The target was a bacterial DUF429 domain-containing protein: MATARERTIRALAAAGRPSCVGIDLAGVERRETGVAVLVDGRLELLTSAGPDAEILALATLAGPGGTVAINSPLTRPLGRCCLEDDCPCRDDPGTRSRQLERELARMRVPALATALLKVLARRGERIATAMRGAGIEPIEVYPYATLRLLGLPTAGKKTADGRRRIRRALKPLVPGLDRQHASEHRLDAIVCAYTAQLWREGRARAVGVPEEGLMIIPAATDLVPESKRRG

The starting binder was a nanobody, numbered sequentially along its chain: QVQLQESGGGLVQAGGSLRLSCAASGSTSNIFNTGWYRQAPGKQRELLASINILDIIRYADSVKDRFTISRDNAKNTVYLQINSLKPEDTAVYYCNSLKLDSSGDVVHYWGQGTQVTVSS

Predicted structure:
Amino acid sequence: MATARERTIRALAAAGRPSCVGIDLAGVERRETGVAVLVDGRLELLTSAGPDAEILALATLAGPGGTVAINSPLTRPLGRCCLEDDCPCRDDPGTRSRQLERELARMRVPALATALLKVLARRGERIATAMRGAGIEPIEVYPYATLRLLGLPTAGKKTADGRRRIRRALKPLVPGLDRQHASEHRLDAIVCAYTAQLWREGRARAVGVPEEGLMIIPAATDLVPESKRRG
Amino acid sequence: QVQLQESGGGLVQAGGSLRLSCAASGSTSNIFNTGWYRQAPGKQRELLASINILDIIRYADSVKDRFTISRDNAKNTVYLQINSLKPEDTAVYYCNSLKLDSSGDVVHYWGQGTQVTVSS
Repeated sequence: MATARERTIRALAAAGRPSCVGIDLAGVERRETGVAVLVDGRLELLTSAGPDAEILALATLAGPGGTVAINSPLTRPLGRCCLEDDCPCRDDPGTRSRQLERELARMRVPALATALLKVLARRGERIATAMRGAGIEPIEVYPYATLRLLGLPTAGKKTADGRRRIRRALKPLVPGLDRQHASEHRLDAIVCAYTAQLWREGRARAVGVPEEGLMIIPAATDLVPESKRRG
Repeated sequence: QVQLQESGGGLVQAGGSLRLSCAASGSTSNIFNTGWYRQAPGKQRELLASINILDIIRYADSVKDRFTISRDNAKNTVYLQINSLKPEDTAVYYCNSLKLDSSGDVVHYWGQGTQVTVSS
């Protein structure tokens, strides 16, 4: 007998609609990777994965014209061939961060330097390379940056109360986000998928430089809603 | 190392059907996706259908009403049932599997292809 998850996956695949797949990648397979799928802005699947092969299989739910967004560094700082402190394969072993991380810092969005996230970043690079080998070009996103730049709650994600506040704030933006409890990793996956949706809608922008890697964040806008321009 | 062998092609009258088989042998663990493609002379290779380890199935719009992909894990074989064949379906049909190697890289394995010829 097929599980509810299996039935949902089959239905999404059969419908074949372009989708936004959000992945909150864990550094290792034994830890929870959150996965969320939005179709036309509605949350249709919220699940977890462990192995790389399972993550790759779920990513295909995006389909042609869809988008996969991953919370992980997918590239390393220019000039490095590895993330070790004593990397022998580069001219300047001191470089720890990518330009995108420094740009986030200037926007007062704290982000750890890629070199301080070695285990996650290695997996992220491997997963992104594997996705490209399967015909999927993922985007790098950062749920904390998305929430902060949209003025949404970010605090206390490790507590039930903090997660409830984030869920409540996300409900108007993500129809289908239900009343059941979601882990912090599943909530982050929803935010990843929502960032992919913003990107597809032309409401996001890239930070960093193409030769080093880009992160997608919500676009800043100076435009106010038309209803407020008369005041 | 994975080897893929297609079979089941041939000459068939328009309106007919064929069942193509893609048998995988060798180190088939960590194959996570298998697809059927076709290529007519002078055209680019076209994805028709795929199935992955979560039984996520995709069809190209051009064939989704006529083609059915399925898998028999016990035989390491993926099938493509192709119905209501038209002369435009004449092509070499290829099987492709995606596998993660020990380094975590995706490796593509292709079969040699099987010819399908649809006569009017």

All structures and binding changes below were computed, not measured.

## Round 1: H108Y

The predicted result of H108Y was a setback. In the binder's CDR3, H108 had hydrogen-bonded to the backbone of target G133, whereas tyrosine only rested against that residue. The larger ring apparently could not make up for the lost bond, and the starting design remained the current lead.

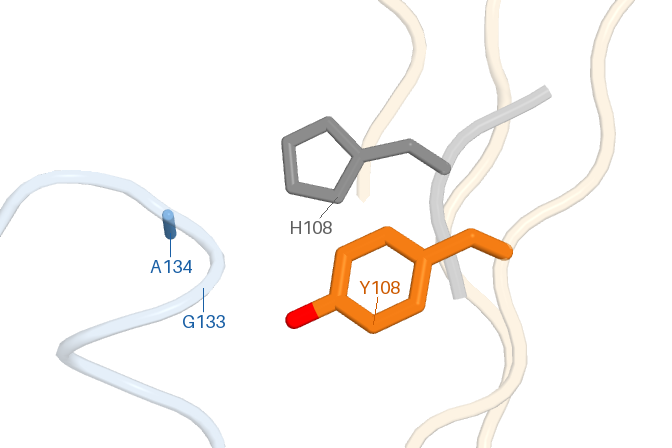
H108Y beside target G133 and A134, with the old side chain gray, the new one orange and target residues blue. In every panel, a dashed line is a polar contact in that particular model; some don't hold up in repeat predictions, and the text doesn't count them.

## Round 2: D101M/S103D

Carrying D101M/S103D, the binder was predicted to bind better and became the current lead. Both mutations lay in CDR3, where position 101 made no lasting contact and 103 only grazed target R126, before and after. The gains appeared elsewhere: binder F32 met target A134, and binder G104 formed a backbone-to-backbone hydrogen bond with target A130. The loop may have settled differently, but neither mutation could be credited alone.

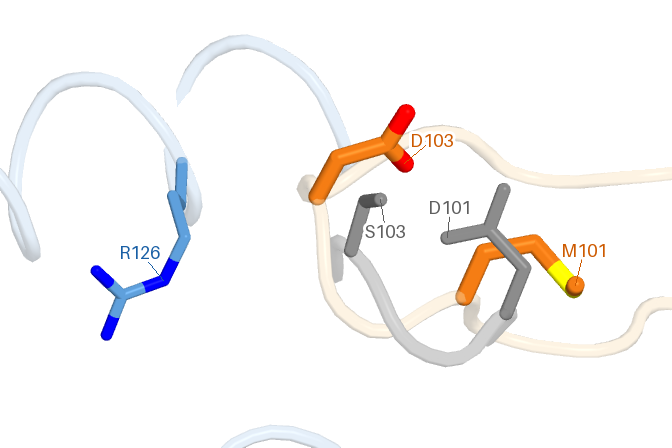
D101M/S103D with target R126.

## Round 3: R58Y

The computed verdict on R58Y was strongly detrimental. From CDR2, R58 had hydrogen-bonded to the backbone of target A13 and T60, while tyrosine kept no stable contact. Arginine's long, flexible side chain can donate bonds to several carbonyl oxygens, which a rigid ring with one hydroxyl probably could not reproduce.

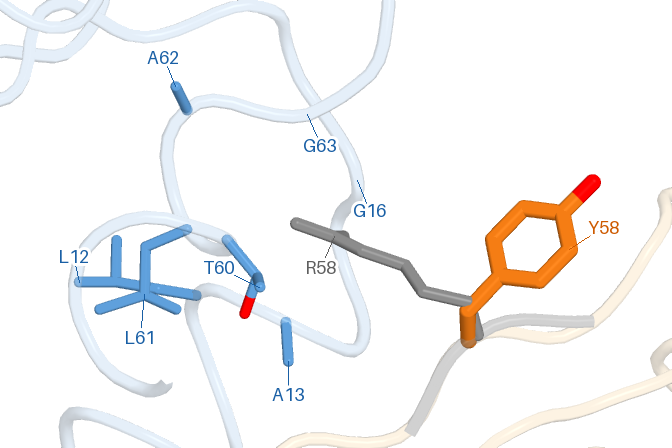
R58Y among target residues including A13, G16, T60 and L61.

## Round 4: N33M

N33M strengthened predicted binding and joined the current lead. In CDR1, asparagine had made no persistent contact, and methionine just brushed target T60. A longer, less polar side chain may have suited this edge of the interface, although so light a touch explained little.

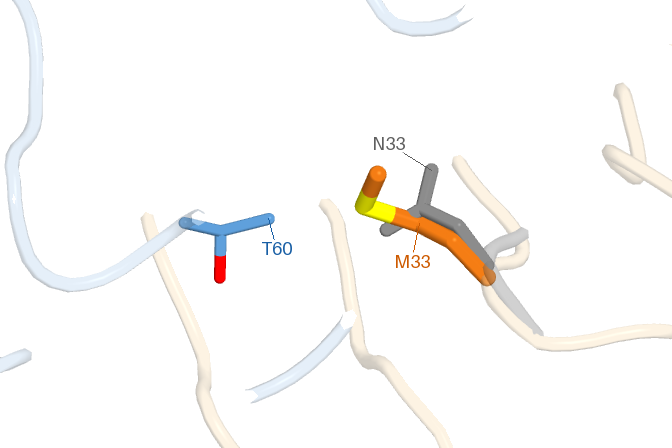
N33M beside target T60.

## Round 5: N52R/D55Y/R58P

Judged against the current lead, N52R/D55Y/R58P had a far looser predicted hold. The variant could not be placed reliably on the target, so its contacts were unknown. It replaced three polar CDR2 residues: N52 had bonded to target T60 and the A57 backbone, D55 had formed a salt bridge with target R10, and R58 had bonded to the T60 backbone. Disturbing all three plausibly unseated the loop.

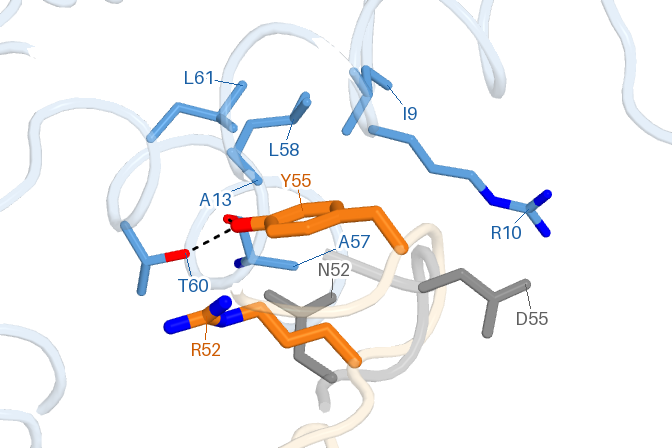
N52R and D55Y near target R10, A57 and T60.

## Round 6: L54T/D105W

With L54T/D105W, binding was expected to fall sharply. In CDR2, threonine still touched target A57 and L58, but offered less nonpolar surface than leucine. In CDR3, tryptophan lost the faint contact D105 had made with target T129. Binder D55 also ended up near target E6, bringing two negative charges together. Thinner packing and repulsion could both have contributed.

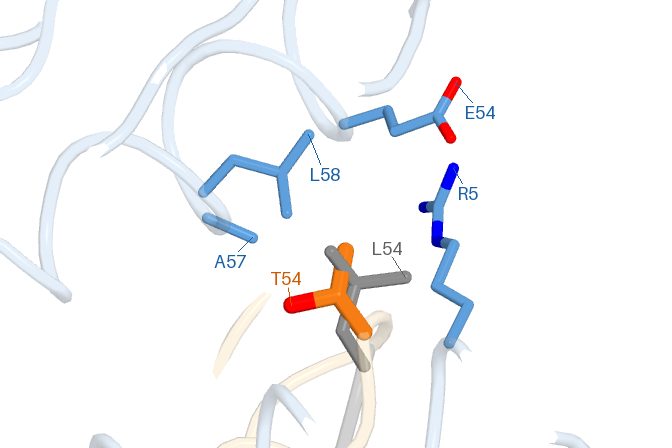
L54T among target R5, E54, A57 and L58.

## Round 7: I56T/L100V

I56T/L100V amounted to a large predicted setback. In CDR2, I56 had packed against target I9, A13 and L61, and threonine lost L61. In CDR3, L100 had covered target D52, A53 and L56, and valine lost D52. Binder L98 also left target A134. Binder F32 and L54 picked up target A53 and I9, respectively, but this seemingly did not compensate for shrinking two hydrophobic side chains.

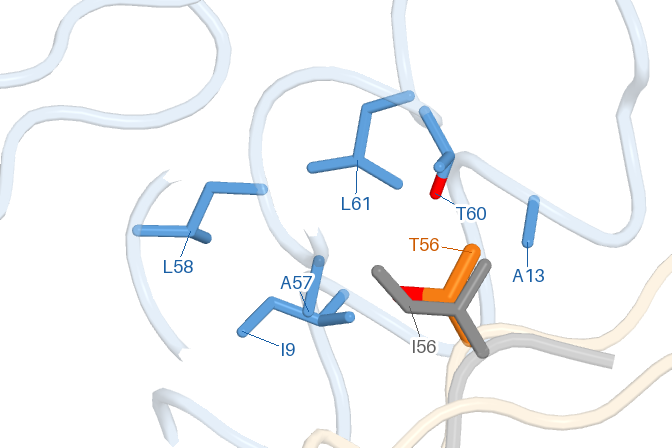
I56T facing target I9, A13 and L61.

## Round 8: F32L/N52P/D103G

Carrying F32L/N52P/D103G, the binder was predicted to bind far worse, and no trustworthy arrangement of the complex emerged. In CDR1, F32 had lain against target L56 and A134, while D103 had only skimmed target R126. Proline lacks the amide with which N52 had bonded to target A57 and T60, making it a plausible culprit, though the three effects could not be separated.

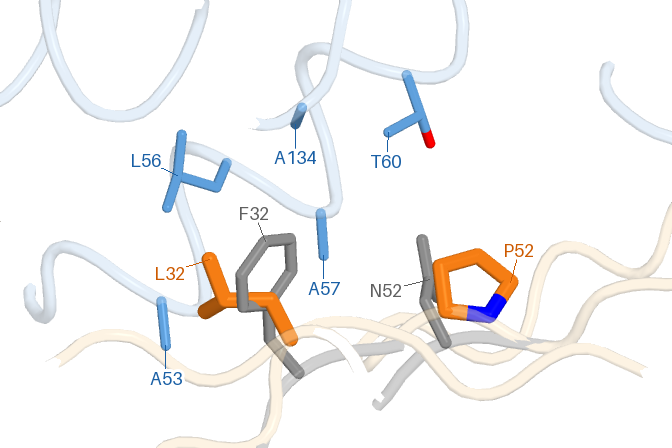
F32L and N52P near target L56, A57, T60 and A134, with the variant laid onto the earlier design's pose.

## Round 9: I56T/L100T

The modelled verdict on I56T/L100T was heavily unfavorable. Binder T56 retained only target A13, and T100 merely grazed target L56, giving up D52 and A53. Binder R58 gained packing against target A13. As in round 7, smaller side chains seemed to leave the helical surface poorly covered, but both rounds included I56T, so the cost at position 100 remained uncertain.

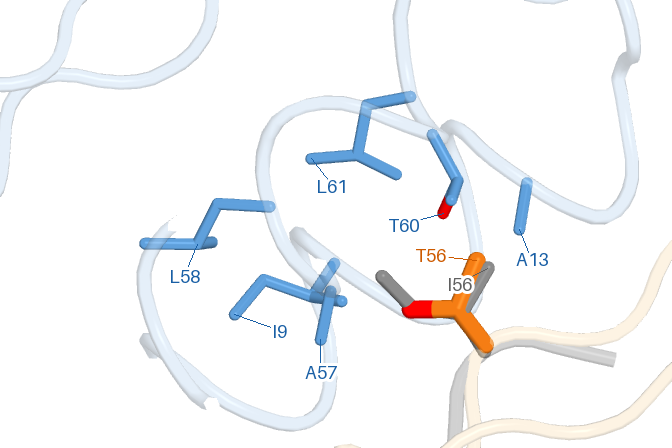
I56T with target I9, A13, A57 and L61.

## Round 10: I56Y

I56Y left predicted binding about as it was and was not kept. Tyrosine preserved isoleucine's contacts with target I9, A13 and L61 and added L12. Binder L54 reached target I9 and binder R58 reached target P64, but the salt bridge from binder D55 to target R10 disappeared. The patch evidently had room for a ring, with gains and losses perhaps cancelling.

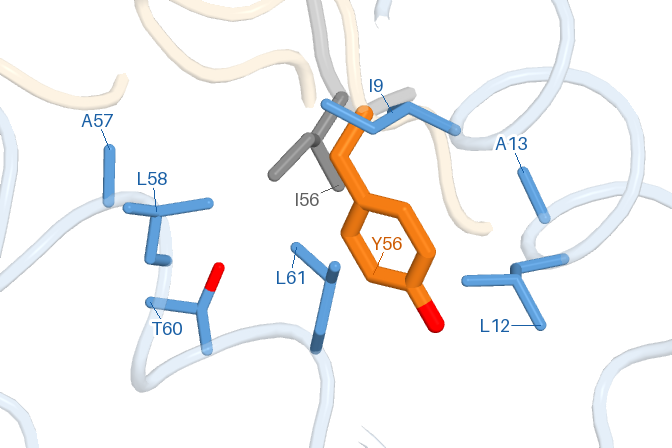
I56Y against target I9, L12, A13 and L61.

## Round 11: L98Y

Relative to the current lead, the predicted hold of L98Y was neither firmer nor looser, so leucine stayed. Both side chains packed against target A134 from CDR3. Alanine's small methyl group apparently offered the larger ring nothing extra.

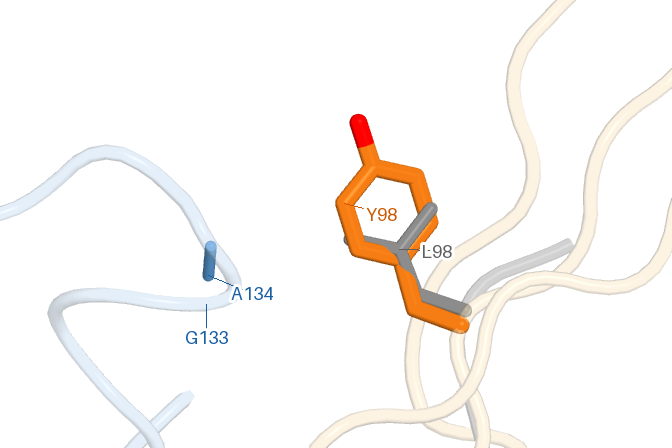
L98Y beside target G133 and A134.

## Round 12: L54P

With L54P, expected binding dropped steeply. Leucine had packed against target A57 and L58, whereas the proline variant found no dependable binding position. Proline shortens the side chain, restricts the backbone and removes its hydrogen-bond donor, so it may have distorted CDR2 as well as sacrificing packing.

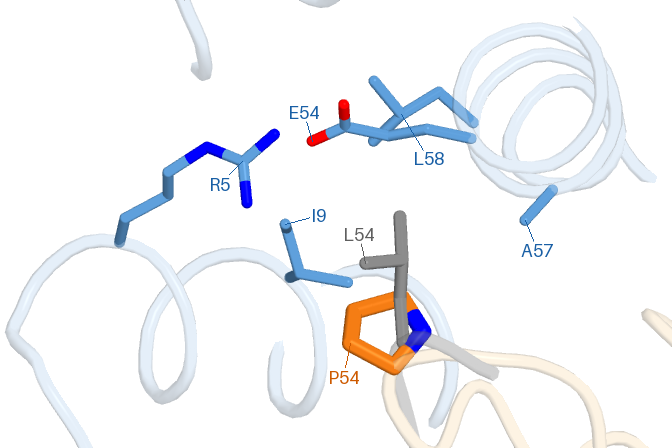
L54P near target E54, A57 and L58.

## Round 13: D55P/R58Y/S102G

Overall, D55P/R58Y/S102G was a predicted setback. Binder P55 only brushed target I9 where aspartate had paired with R10, and Y58 again lost arginine's bond to the target T60 backbone. Position 102 still grazed target R126, while binder I56 lost target A13. The decline was consistent with round 3, although R58Y was not isolated here.

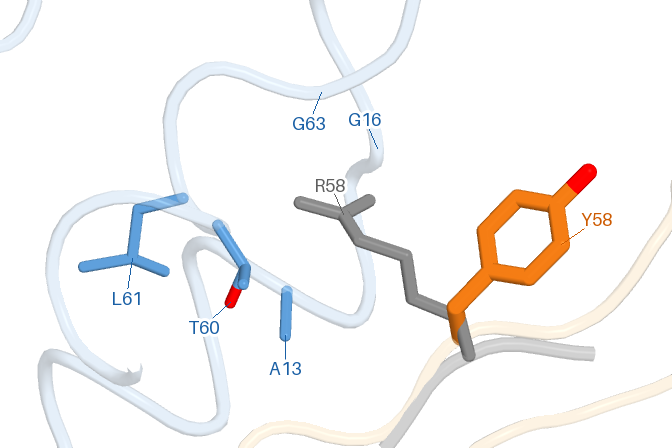
R58Y near target A13, T60, L61 and G63.

## Round 14: N52R

Carrying N52R alone, the binder was modelled as binding much worse. Arginine still bonded to target T60 and now packed against it, but lost asparagine's backbone bond and packing at target A57. Its neighbors shifted too: binder L54 left A57, binder I56 moved onto it, and binder I53 met target E54. This suggested that a compact amide fitted close to the helix where a long side chain could not.

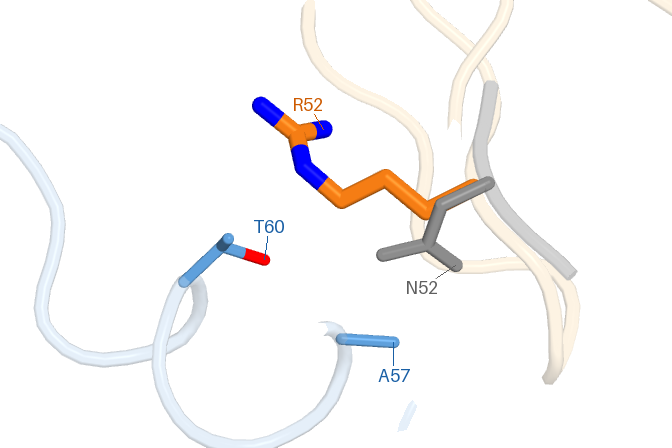
N52R beside target A57 and T60.

## Round 15: F32L/I57R

The computed verdict on F32L/I57R was severely detrimental. Phenylalanine had spanned target L56 and A134, in separate helical stretches, whereas leucine touched A53 and L56. Binder L100 also lost target A53. In CDR2, position 57 only skimmed target A13 with either side chain. Losing the aromatic bridge was a reasonable explanation, but a cost from the new arginine could not be excluded.

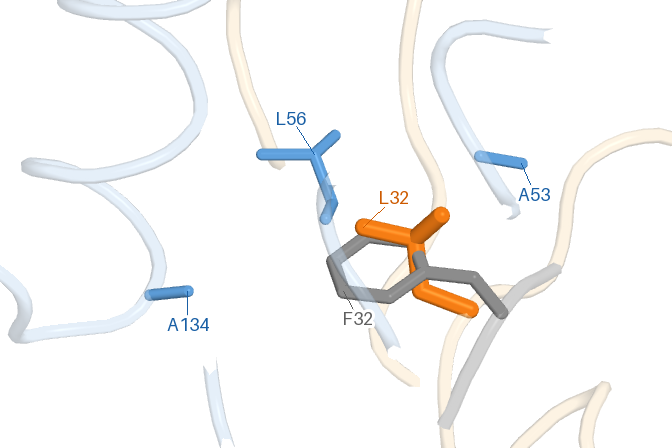
F32L among target A53, L56 and A134.

## Round 16: L98P

L98P weakened predicted binding. Proline lost leucine's contact with target A134, and binder L100 slipped off target A53. Since tyrosine had been tolerated, position 98 seemed to need enough reach to meet A134, and perhaps a backbone free of proline's constraint.

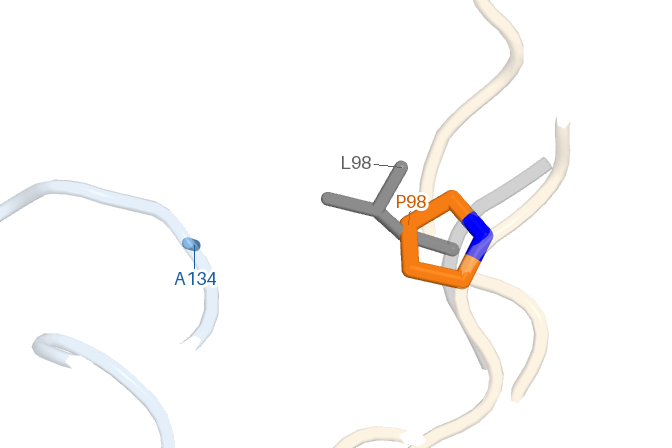
L98P with target A134.

## Round 17: S102P/D105N/V107I

Judged against the current lead, S102P/D105N/V107I had a firmer predicted hold and was kept. These CDR3 positions hardly engaged the target before or after: 102 grazed R126, 105 grazed T129, and 107 made no consistent contact. Binder I56 even lost target A13. The contacts did not explain the gain; a stiffer loop or the removal of a negative charge may have helped.

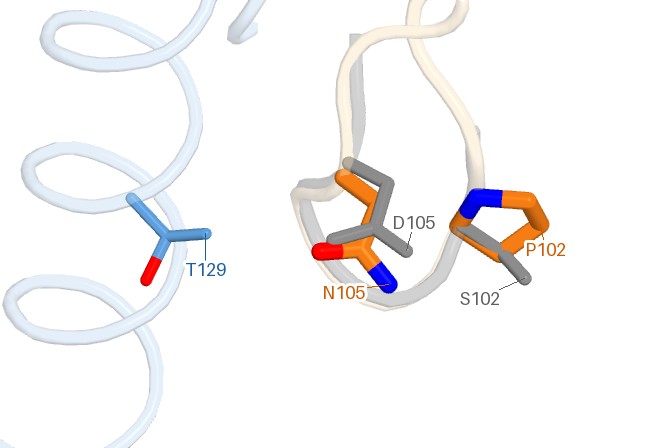
S102P and D105N with target T129.

## What the target wants from a binder

The best design carried N33M/D101M/S102P/S103D/D105N/V107I: QVQLQESGGGLVQAGGSLRLSCAASGSTSNIFMTGWYRQAPGKQRELLASINILDIIRYADSVKDRFTISRDNAKNTVYLQINSLKPEDTAVYYCNSLKLMPDGNVIHYWGQGTQVTVSS

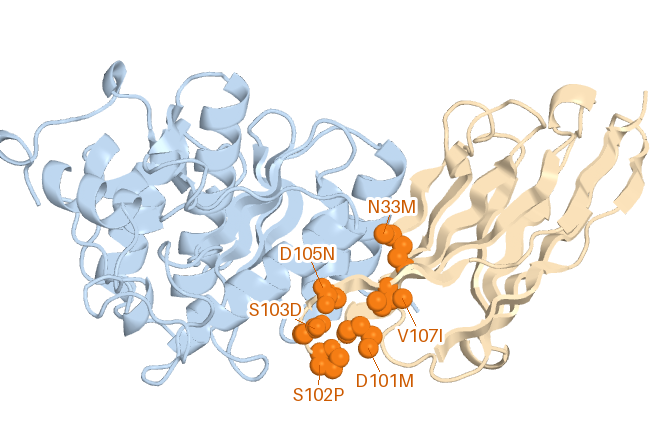
The whole final complex, with the target pale blue, the binder pale orange and side chains differing from the start as orange spheres.

Its interface was confidently modelled, and its predicted binding was far better than the start's. All the retained mutations lay at positions with little or no initial contact, and only N33M was tested alone.

The predictions favored substantial hydrophobic side chains over the target's helices. Binder F32 bridged target L56 and A134, with M33 on target T60. Binder I53, L54 and I56 covered target A53, E54, A57, L58, L61 and I9. Binder L100 lay on target D52, A53 and L56, while L98 and V106 covered target A134, A130 and G133. Tyrosine was tolerated at binder positions 56 and 98, without benefit.

They also favored hydrogen bonds to the target's backbone: from compact N52 to A57 (alongside its bond with T60), from long R58 to T60 and L61, from H108 to G133, and from the G104 backbone to A130.

The clearest changes to avoid, by prediction, were tyrosine at binder 58 or 108, arginine at 52, and proline at 54 or 98. Smaller side chains at 32, 54, 56 and 100 also looked unfavorable, though the evidence came mostly from combined mutations.